# Side-chain swaps in a minibinder against a copper chaperone

The target is a copper chaperone from Flavobacteriaceae, possibly a single domain of it.

Target sequence: MRTTFEFQPKKSGINERALLDKLHNLPNIWNTTLDMDNASISFEYLTTSDLEVVRRELHELGCSVINDTGRFDIPENHP

Starting binder: SYSRKRLEAFYREVMSMFDQFAEKRGAKTRAELEAAGRTFLALLVDDLGEGQEELKAVARAATREQIEVMLAQ

Modelled complex:
């Protein structure tokens, strides 16, 4: 599945490399794209638990998630 | 139940997800891909939750097809 997280745009000095390396090292995350201009990150994930792992990692790097936008319309997105 | 169109989309999505899952783990041989398939399906089936037998059946079929696609490469 693919999704996009929007995060707080006011965290200046975000270490982009550290963020991308962190997500790259997650076992069930792939194809990460960072858009600093829109303060958003897009990635593919396996399970809903993986979404929470990414949310926590972003928070630890000072990037608080505001929005979860753009998900494939499949049962795990739509109860 | 789900429309044929939605099941076909899910089938293709599972194939793509397993391709990425197996690639990230460096699975190459049939034994490695089959082991990765069991782990992948255990995680995906658990995430689908109780019921959802139609999607679970699609997930199992798509994963097996993707294993054969990867072995043919």
């Amino acid at each position: 599945m693919r999704t996009t997280f929007e995060f707080q745009p006011k965290k200046s000095g975000i270490n982009e490399r550290a963020l991308l390396d962190k997500l790259h090292n997650l076992p069930n995350i792939w194809n990460t794209t960072l858009d600093m201009d829109n303060a958003s990150i897009s990635f593919e994930y396996l399970t809903t638990s993986d979404l929470e792992v990414v949310r926590r990692e972003l928070h630890e790097l000072g990037c608080s998630v505001i929005n979860d936008t753009g998900r494939f319309d499949i049962p795990e997105n739509h109860p | 139940s789900y429309s044929r169109k939605r099941l076909e989309a899910f089938y293709r999505e599972v194939m793509s997800m397993f391709d990425q899952f197996a690639e990230k783990r460096g699975a190459k041989t049939r034994a490695e891909l089959e082991a990765a398939g069991r782990t992948f399906l255990a995680l995906l089936v658990d995430d689908l939750g109780e019921g959802q037998e139609e999607l679970k059946a699609v997930a199992r079929a798509a994963t097996r097809e993707q294993i054969e696609v990867m072995l043919a490469q």

All structures and binding outcomes here are computer predictions, not measurements.

## Design 1

The starting binder, our first incumbent, receives A9→H + L44→V + D47→A. Binder A9 has no steady contact, L44 grazes target L46, and D47 rests against target T47 and T48, hydrogen-bonding to T48's backbone and side chain.

Predicted binding is greatly weakened relative to the incumbent. No reliable complex emerges. Alanine cannot make aspartate's hydrogen bonds, a plausible cause, though the other swaps may contribute.

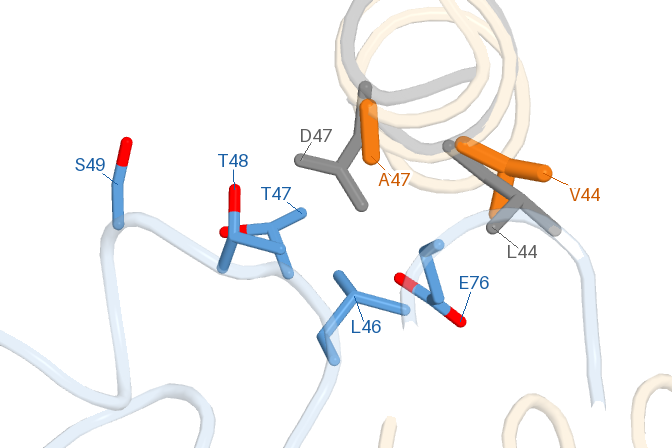
D47→A and L44→V overlaid on the incumbent's pose near target L46, T47 and T48, with old side chains gray, new ones orange and target residues blue. Dashes in these pictures mark polar contacts in a single prediction; a bond that most other predictions lack is treated as absent in the text.

## Design 2

Next comes A9→F + F10→Y + E13→K + L43→R. Binder F10 touches target I74, E13 lies against target M1 and hydrogen-bonds to its backbone, and L43 meets target L46.

This variant is predicted to perform far worse than the incumbent. Its placement is uncertain. Reversing the charge at position 13 and putting charged arginine against a nonpolar leucine are both reasonable suspects.

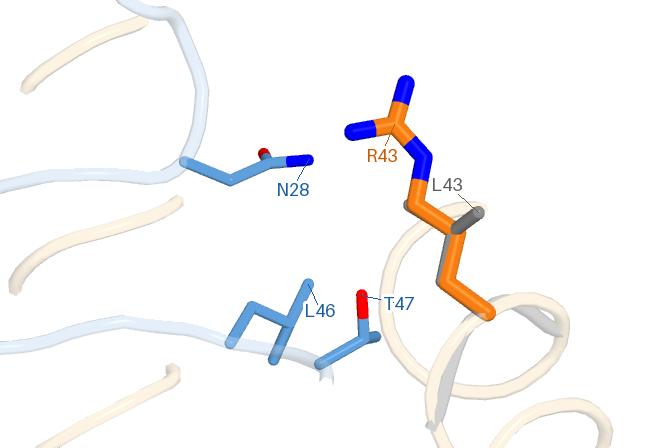
L43→R overlaid on the incumbent's pose beside target N28, L46 and T47.

## Design 3

F10→Y + R25→S + L43→I revisits the contacts with target I74 and L46. It also replaces R25, which hydrogen-bonds to target N28 and the backbone of target P27.

The computed call is much worse, with no trustworthy binding geometry. Serine is probably too short to replace arginine's bonds, and isoleucine, branching nearer the backbone, may fit differently from leucine.

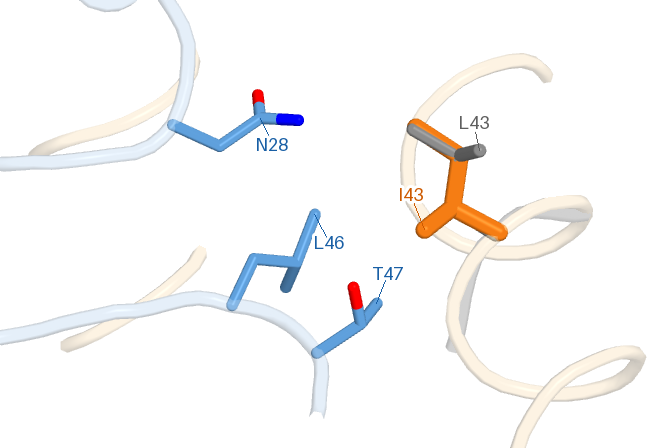
L43→I superimposed on the incumbent's pose near target N28, L46 and T47.

## Design 4

The swaps are E13→Y + D47→E + L55→V. The old residues contact target M1, the T47 and T48 pair, and P75, respectively.

Together they are predicted to make the binder bind worse. Y13 keeps the contacts with target M1, E47 keeps its hydrogen bonds and reaches target F72, and V55 meets target I74. Packing around target W30 and L46 even grows, so the contacts do not explain the loss.

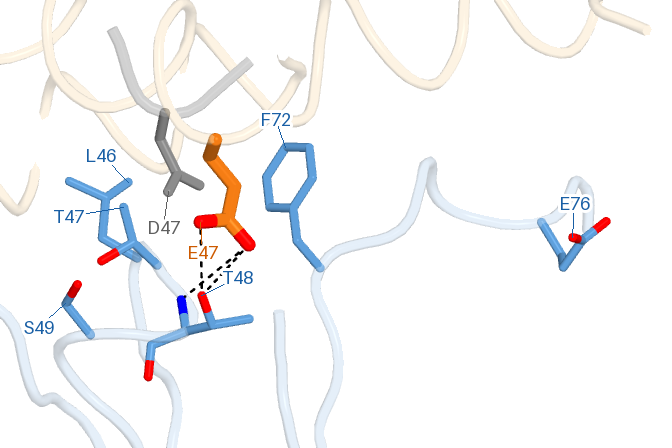
D47→E beside target T47, T48, F72 and E76.

## Design 5

This design carries E13→D + Q20→R + K24→Q. Binder E13 holds target M1, and Q20 leans on target W30. K24 lies along target P27 and hydrogen-bonds to the target backbone at H24, L26 and I29.

Predicted affinity sinks far below the incumbent's, and no convincing complex forms. Lysine's charged tip can donate hydrogen bonds to several backbone carbonyls at once, which shorter, neutral glutamine probably cannot match. The other swaps could also hurt.

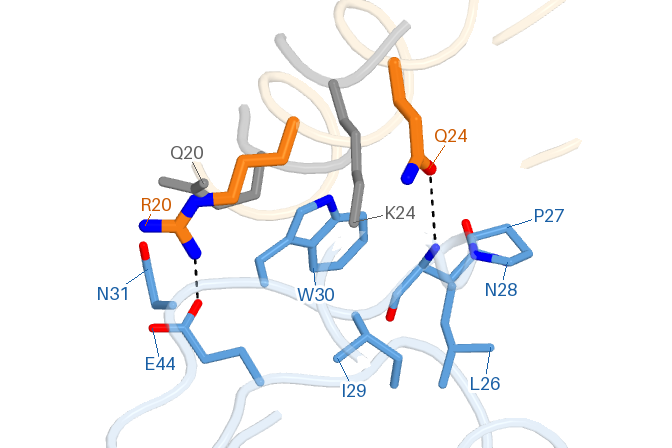
K24→Q and Q20→R near target L26, P27, I29, W30 and E44.

## Design 6

F10→L + F21→L + K24→W + D47→G changes the phenylalanines touching target I74 and L46, the lysine at the target's P27 loop, and the aspartate bonded to target T48.

The combination sharply lowers modelled affinity. The binder finds no dependable position. Tryptophan and glycine likely forfeit both polar anchors, and glycine may also loosen the binder's second helix.

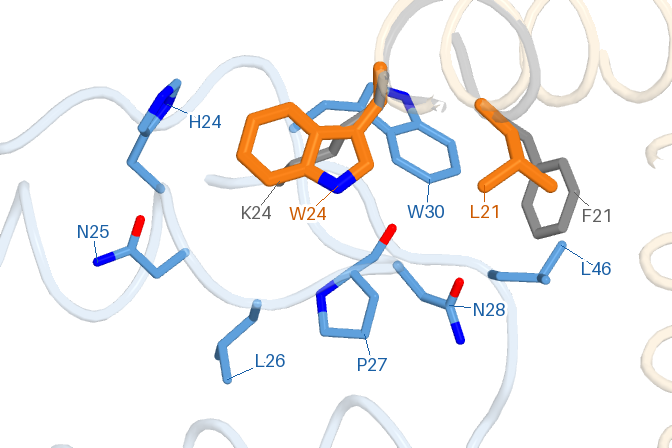
K24→W and F21→L overlaid on the incumbent's pose near target H24, P27, W30 and L46.

## Design 7

In Q20→N + A27→M + Q66→A, only Q20 has a steady partner beforehand, target W30.

Predicted binding is improved, and this design becomes the incumbent with all three swaps. N20 still lies against target W30, now hydrogen-bonds to it through the binder's backbone, and adds a hydrogen bond to target E44. M27 and A66 make no steady contact. The shorter amide is the likeliest source of the gain, although it is not tested alone.

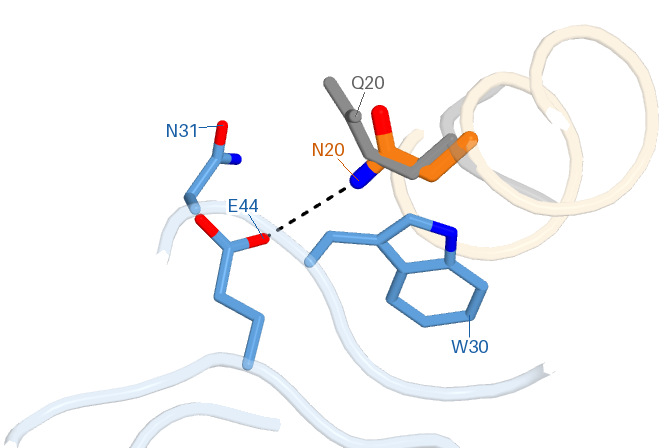
Q20→N beside target W30, N31 and E44.

## Design 8

Q52→K + L55→Y alters a loop residue that grazes target P75 and a third-helix residue that now only brushes target I74.

The variant is predicted to perform about on par with the incumbent, which stays. K52 reaches target E76 and Y55 settles against target P75. Extra contact with this stretch near the target's C-terminus appears to be worth little.

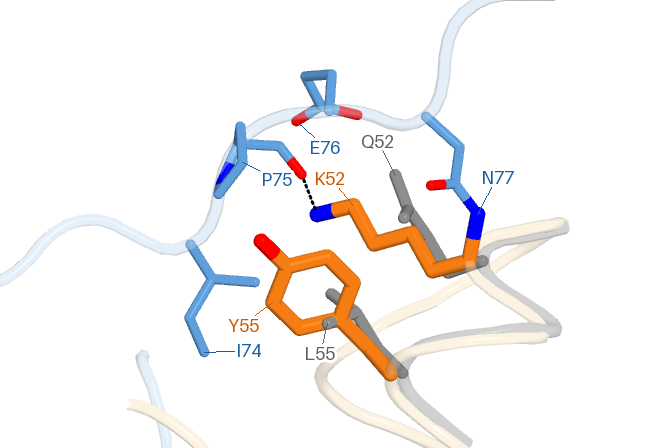
Q52→K and L55→Y along target I74, P75, E76 and N77.

## Design 9

Now consider Y2→W + F10→A + L44→I. Binder Y2 skims target P75 and E76, F10 sits against target I74, and L44 lightly touches target L46.

The computed call is worse. W2 and I44 make firmer contact with target P75 and L46, respectively, but A10 has no steady partner and N20 loses its bond to target E44. That lost bond, or a gap left by the phenyl ring, may outweigh the added packing.

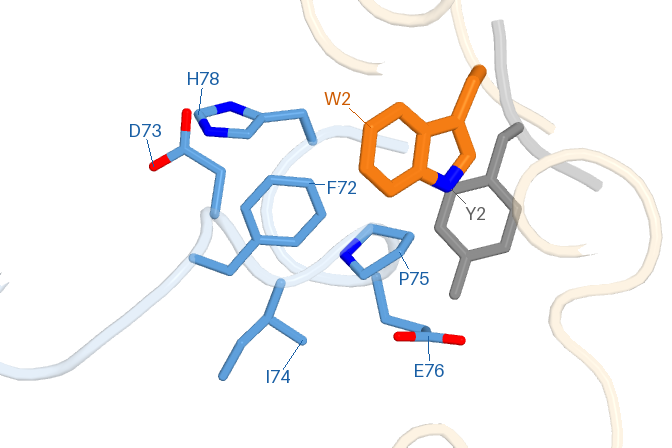
Y2→W near target I74, P75, E76 and H78.

## Design 10

The swaps are M17→I + K24→R + L43→R. Binder M17 brushes target M1, W30, Y45 and L46, K24 bonds to the target loop's backbone, and L43 covers target L46.

They are expected to make the binder bind far worse. No clear arrangement is found. Arginine preserves lysine's charge, but its broad, flat tip may not suit the loop. L43→R, shared with design 2, is an equally plausible culprit.

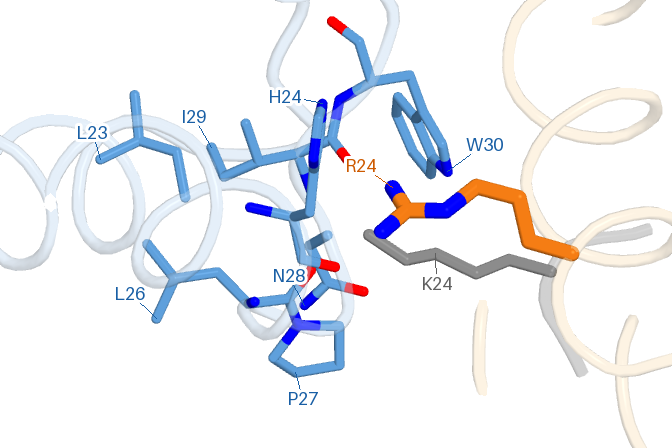
K24→R superimposed on the incumbent's pose among target H24, L26, P27 and I29.

## Design 11

E13→A + L43→F replaces the glutamate bonded to target M1 and a leucine resting on target L46.

Modelled affinity falls far below the incumbent's. A13 loses hold of target M1, whereas F43 still contacts target L46. The missing hydrogen bond and packing at position 13 are the likelier explanation, though the bulkier ring may also cost something.

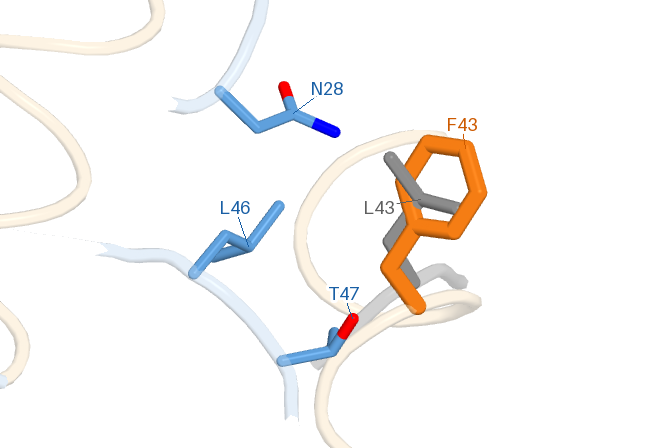
L43→F beside target N28, L46 and T47.

## Design 12

F10→L + F21→K exchanges two first-helix rings, which touch target I74 and L46, respectively.

This pair greatly lowers predicted affinity and leaves the binding mode unresolved. Burying lysine's charge against target L46 would mean stripping away its water with little in return, which probably matters more than the nonpolar swap at position 10.

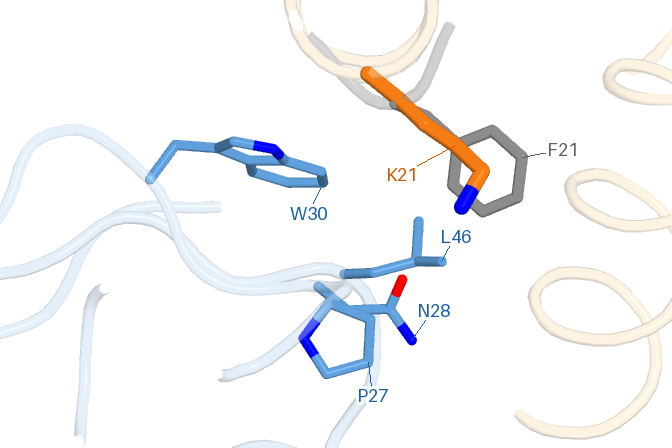
F21→K overlaid on the incumbent's pose near target P27, N28, W30 and L46.

## Design 13

F40→L + D47→E falls in the second helix, where F40 meets target L46 and D47 engages target T47 and T48.

Predicted binding is weakened relative to the incumbent. L40 still touches target L46. E47 reaches target F72 and bonds to target T48's side chain, but loses the backbone bond. Glutamate keeps that bond in design 4, which also falls behind, so its extra length may be a broader disadvantage. Neither design isolates it.

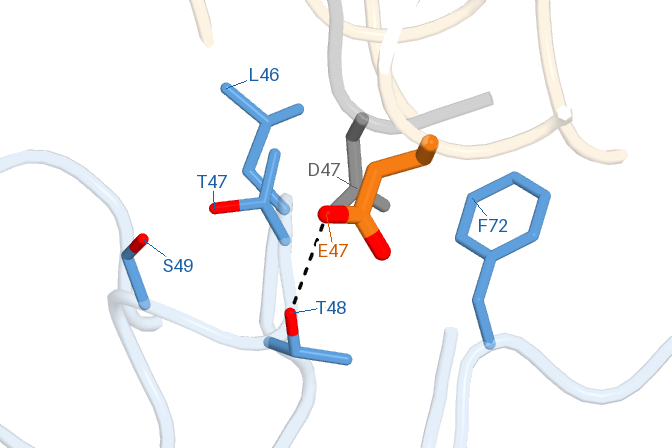
D47→E near target L46, T47, T48 and F72.

## Design 14

Next is R6→E + S16→H. Binder R6 lies against target E76 and H78 and hydrogen-bonds to the latter, while S16 has no steady partner.

The variant is predicted to perform better than the incumbent and replaces it. E6 retains a bond to target H78 and touches target P75, while H16 contacts and hydrogen-bonds to target E44. Histidine's longer reach toward that carboxylate plausibly helps, but the credit cannot be divided.

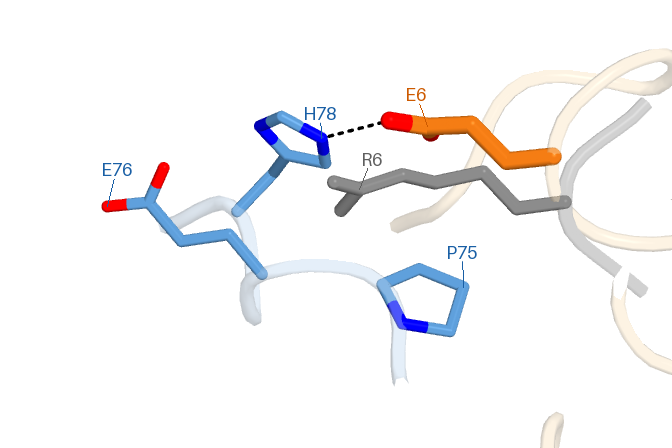
R6→E beside target P75, E76 and H78.

## Design 15

E6→Q + N20→P changes the residue bonded to target H78 and the one bonded to target W30 and E44.

The computed call is far worse. Q6 and P20 still touch target P75 and W30, respectively, but the hydrogen bonds at both positions vanish. Y2 also leaves target H78 and K24 leaves target W30, although L44 gains target L46. Proline has no hydrogen-bond donor and probably distorts the first helix.

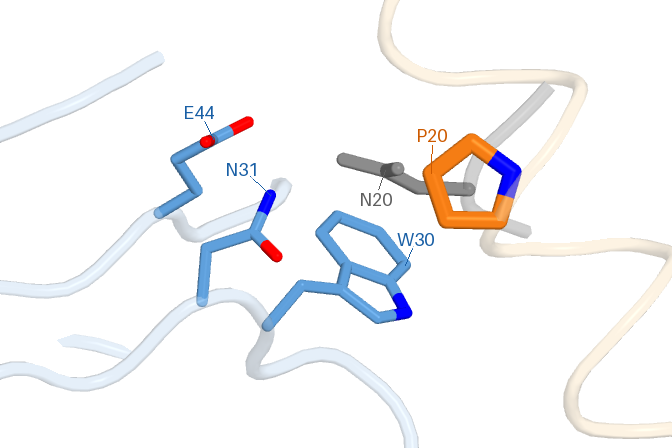
N20→P near target W30, N31 and E44.

## Design 16

This design brings K5→R + F10→M + E23→K + F40→M. Binder K5 and E23 have no steady contacts, F10 touches target I74, and F40 touches target L46.

These swaps are predicted to make the binder bind better, and all four pass into the new incumbent. M40 stays on target L46, joined by L44, while R5, M10 and K23 have no steady partners. Y2 loses a bond to target P75's backbone, and M17 leaves target M1. Flexible methionine may allow closer packing around target L46, but the contacts do not settle the cause.

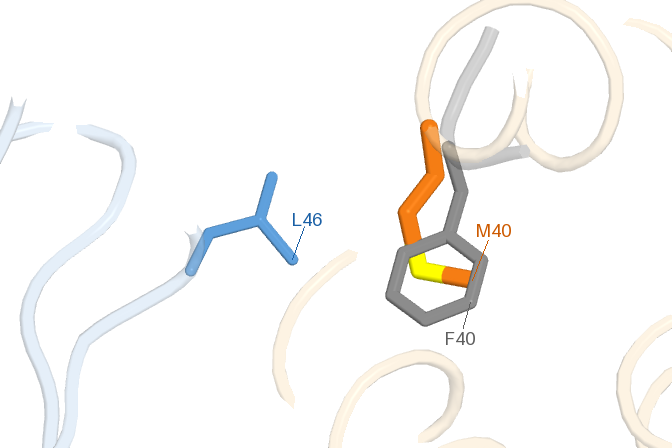
F40→M beside target L46.

## Design 17

N20→S + F21→H + M40→S replaces the asparagine bonded to target W30 and E44, the ring touching target W30 and L46, and the methionine on target L46.

Expected affinity drops far below the incumbent's, with no credible docked structure. Smaller, more polar side chains likely break up the nonpolar cover over target L46, and serine may fall short of target E44.

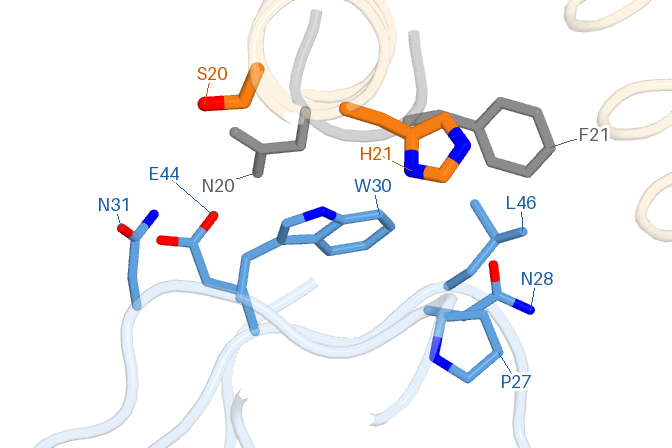
F21→H and N20→S overlaid on the incumbent's pose near target W30, E44 and L46.

## What the target asks of a binder

Design 16 is the best overall, predicted to bind far better than the start through a confidently modelled interface. It carries K5→R + R6→E + F10→M + S16→H + Q20→N + E23→K + A27→M + F40→M + Q66→A.

Final binder: SYSRRELEAMYREVMHMFDNFAKKRGMKTRAELEAAGRTMLALLVDDLGEGQEELKAVARAATREAIEVMLAQ

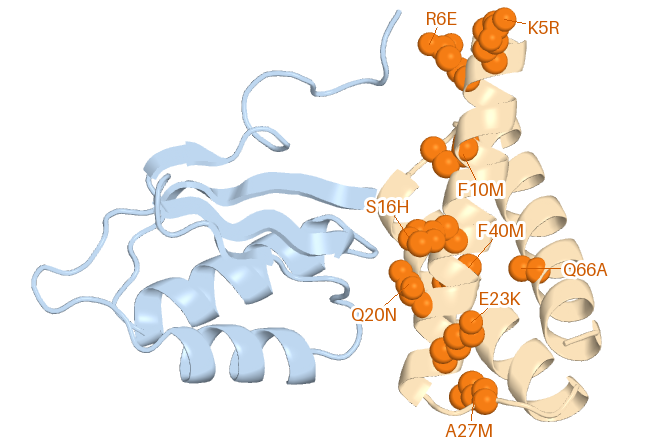
The whole final complex, with the target pale blue, the binder pale orange and side chains that differ from the start as orange spheres.

Because swaps always come in groups, preferences at single positions are inferences. The predictions favor a nonpolar cluster around target L46, built from binder M17, F21, M40, L43 and L44, with F21 also meeting target W30.

Around that cluster, they favor polar side chains of suitable reach: lysine at 24 and arginine at 25 for the target loop around P27, aspartate at 47 for target T48, and glutamate at 13 for target M1. Asparagine at 20 and histidine at 16 each add a hydrogen bond to target E44, and each accompanies a predicted gain. Contacts with target I74 through E76 seem more dispensable.

The predictions argue against charged or small polar residues facing target L46, proline within the first helix, and removal of the hydrogen-bonding anchors. Even conservative swaps at those anchors, such as K24→R, E13→D and D47→E, appear only in designs predicted to bind worse.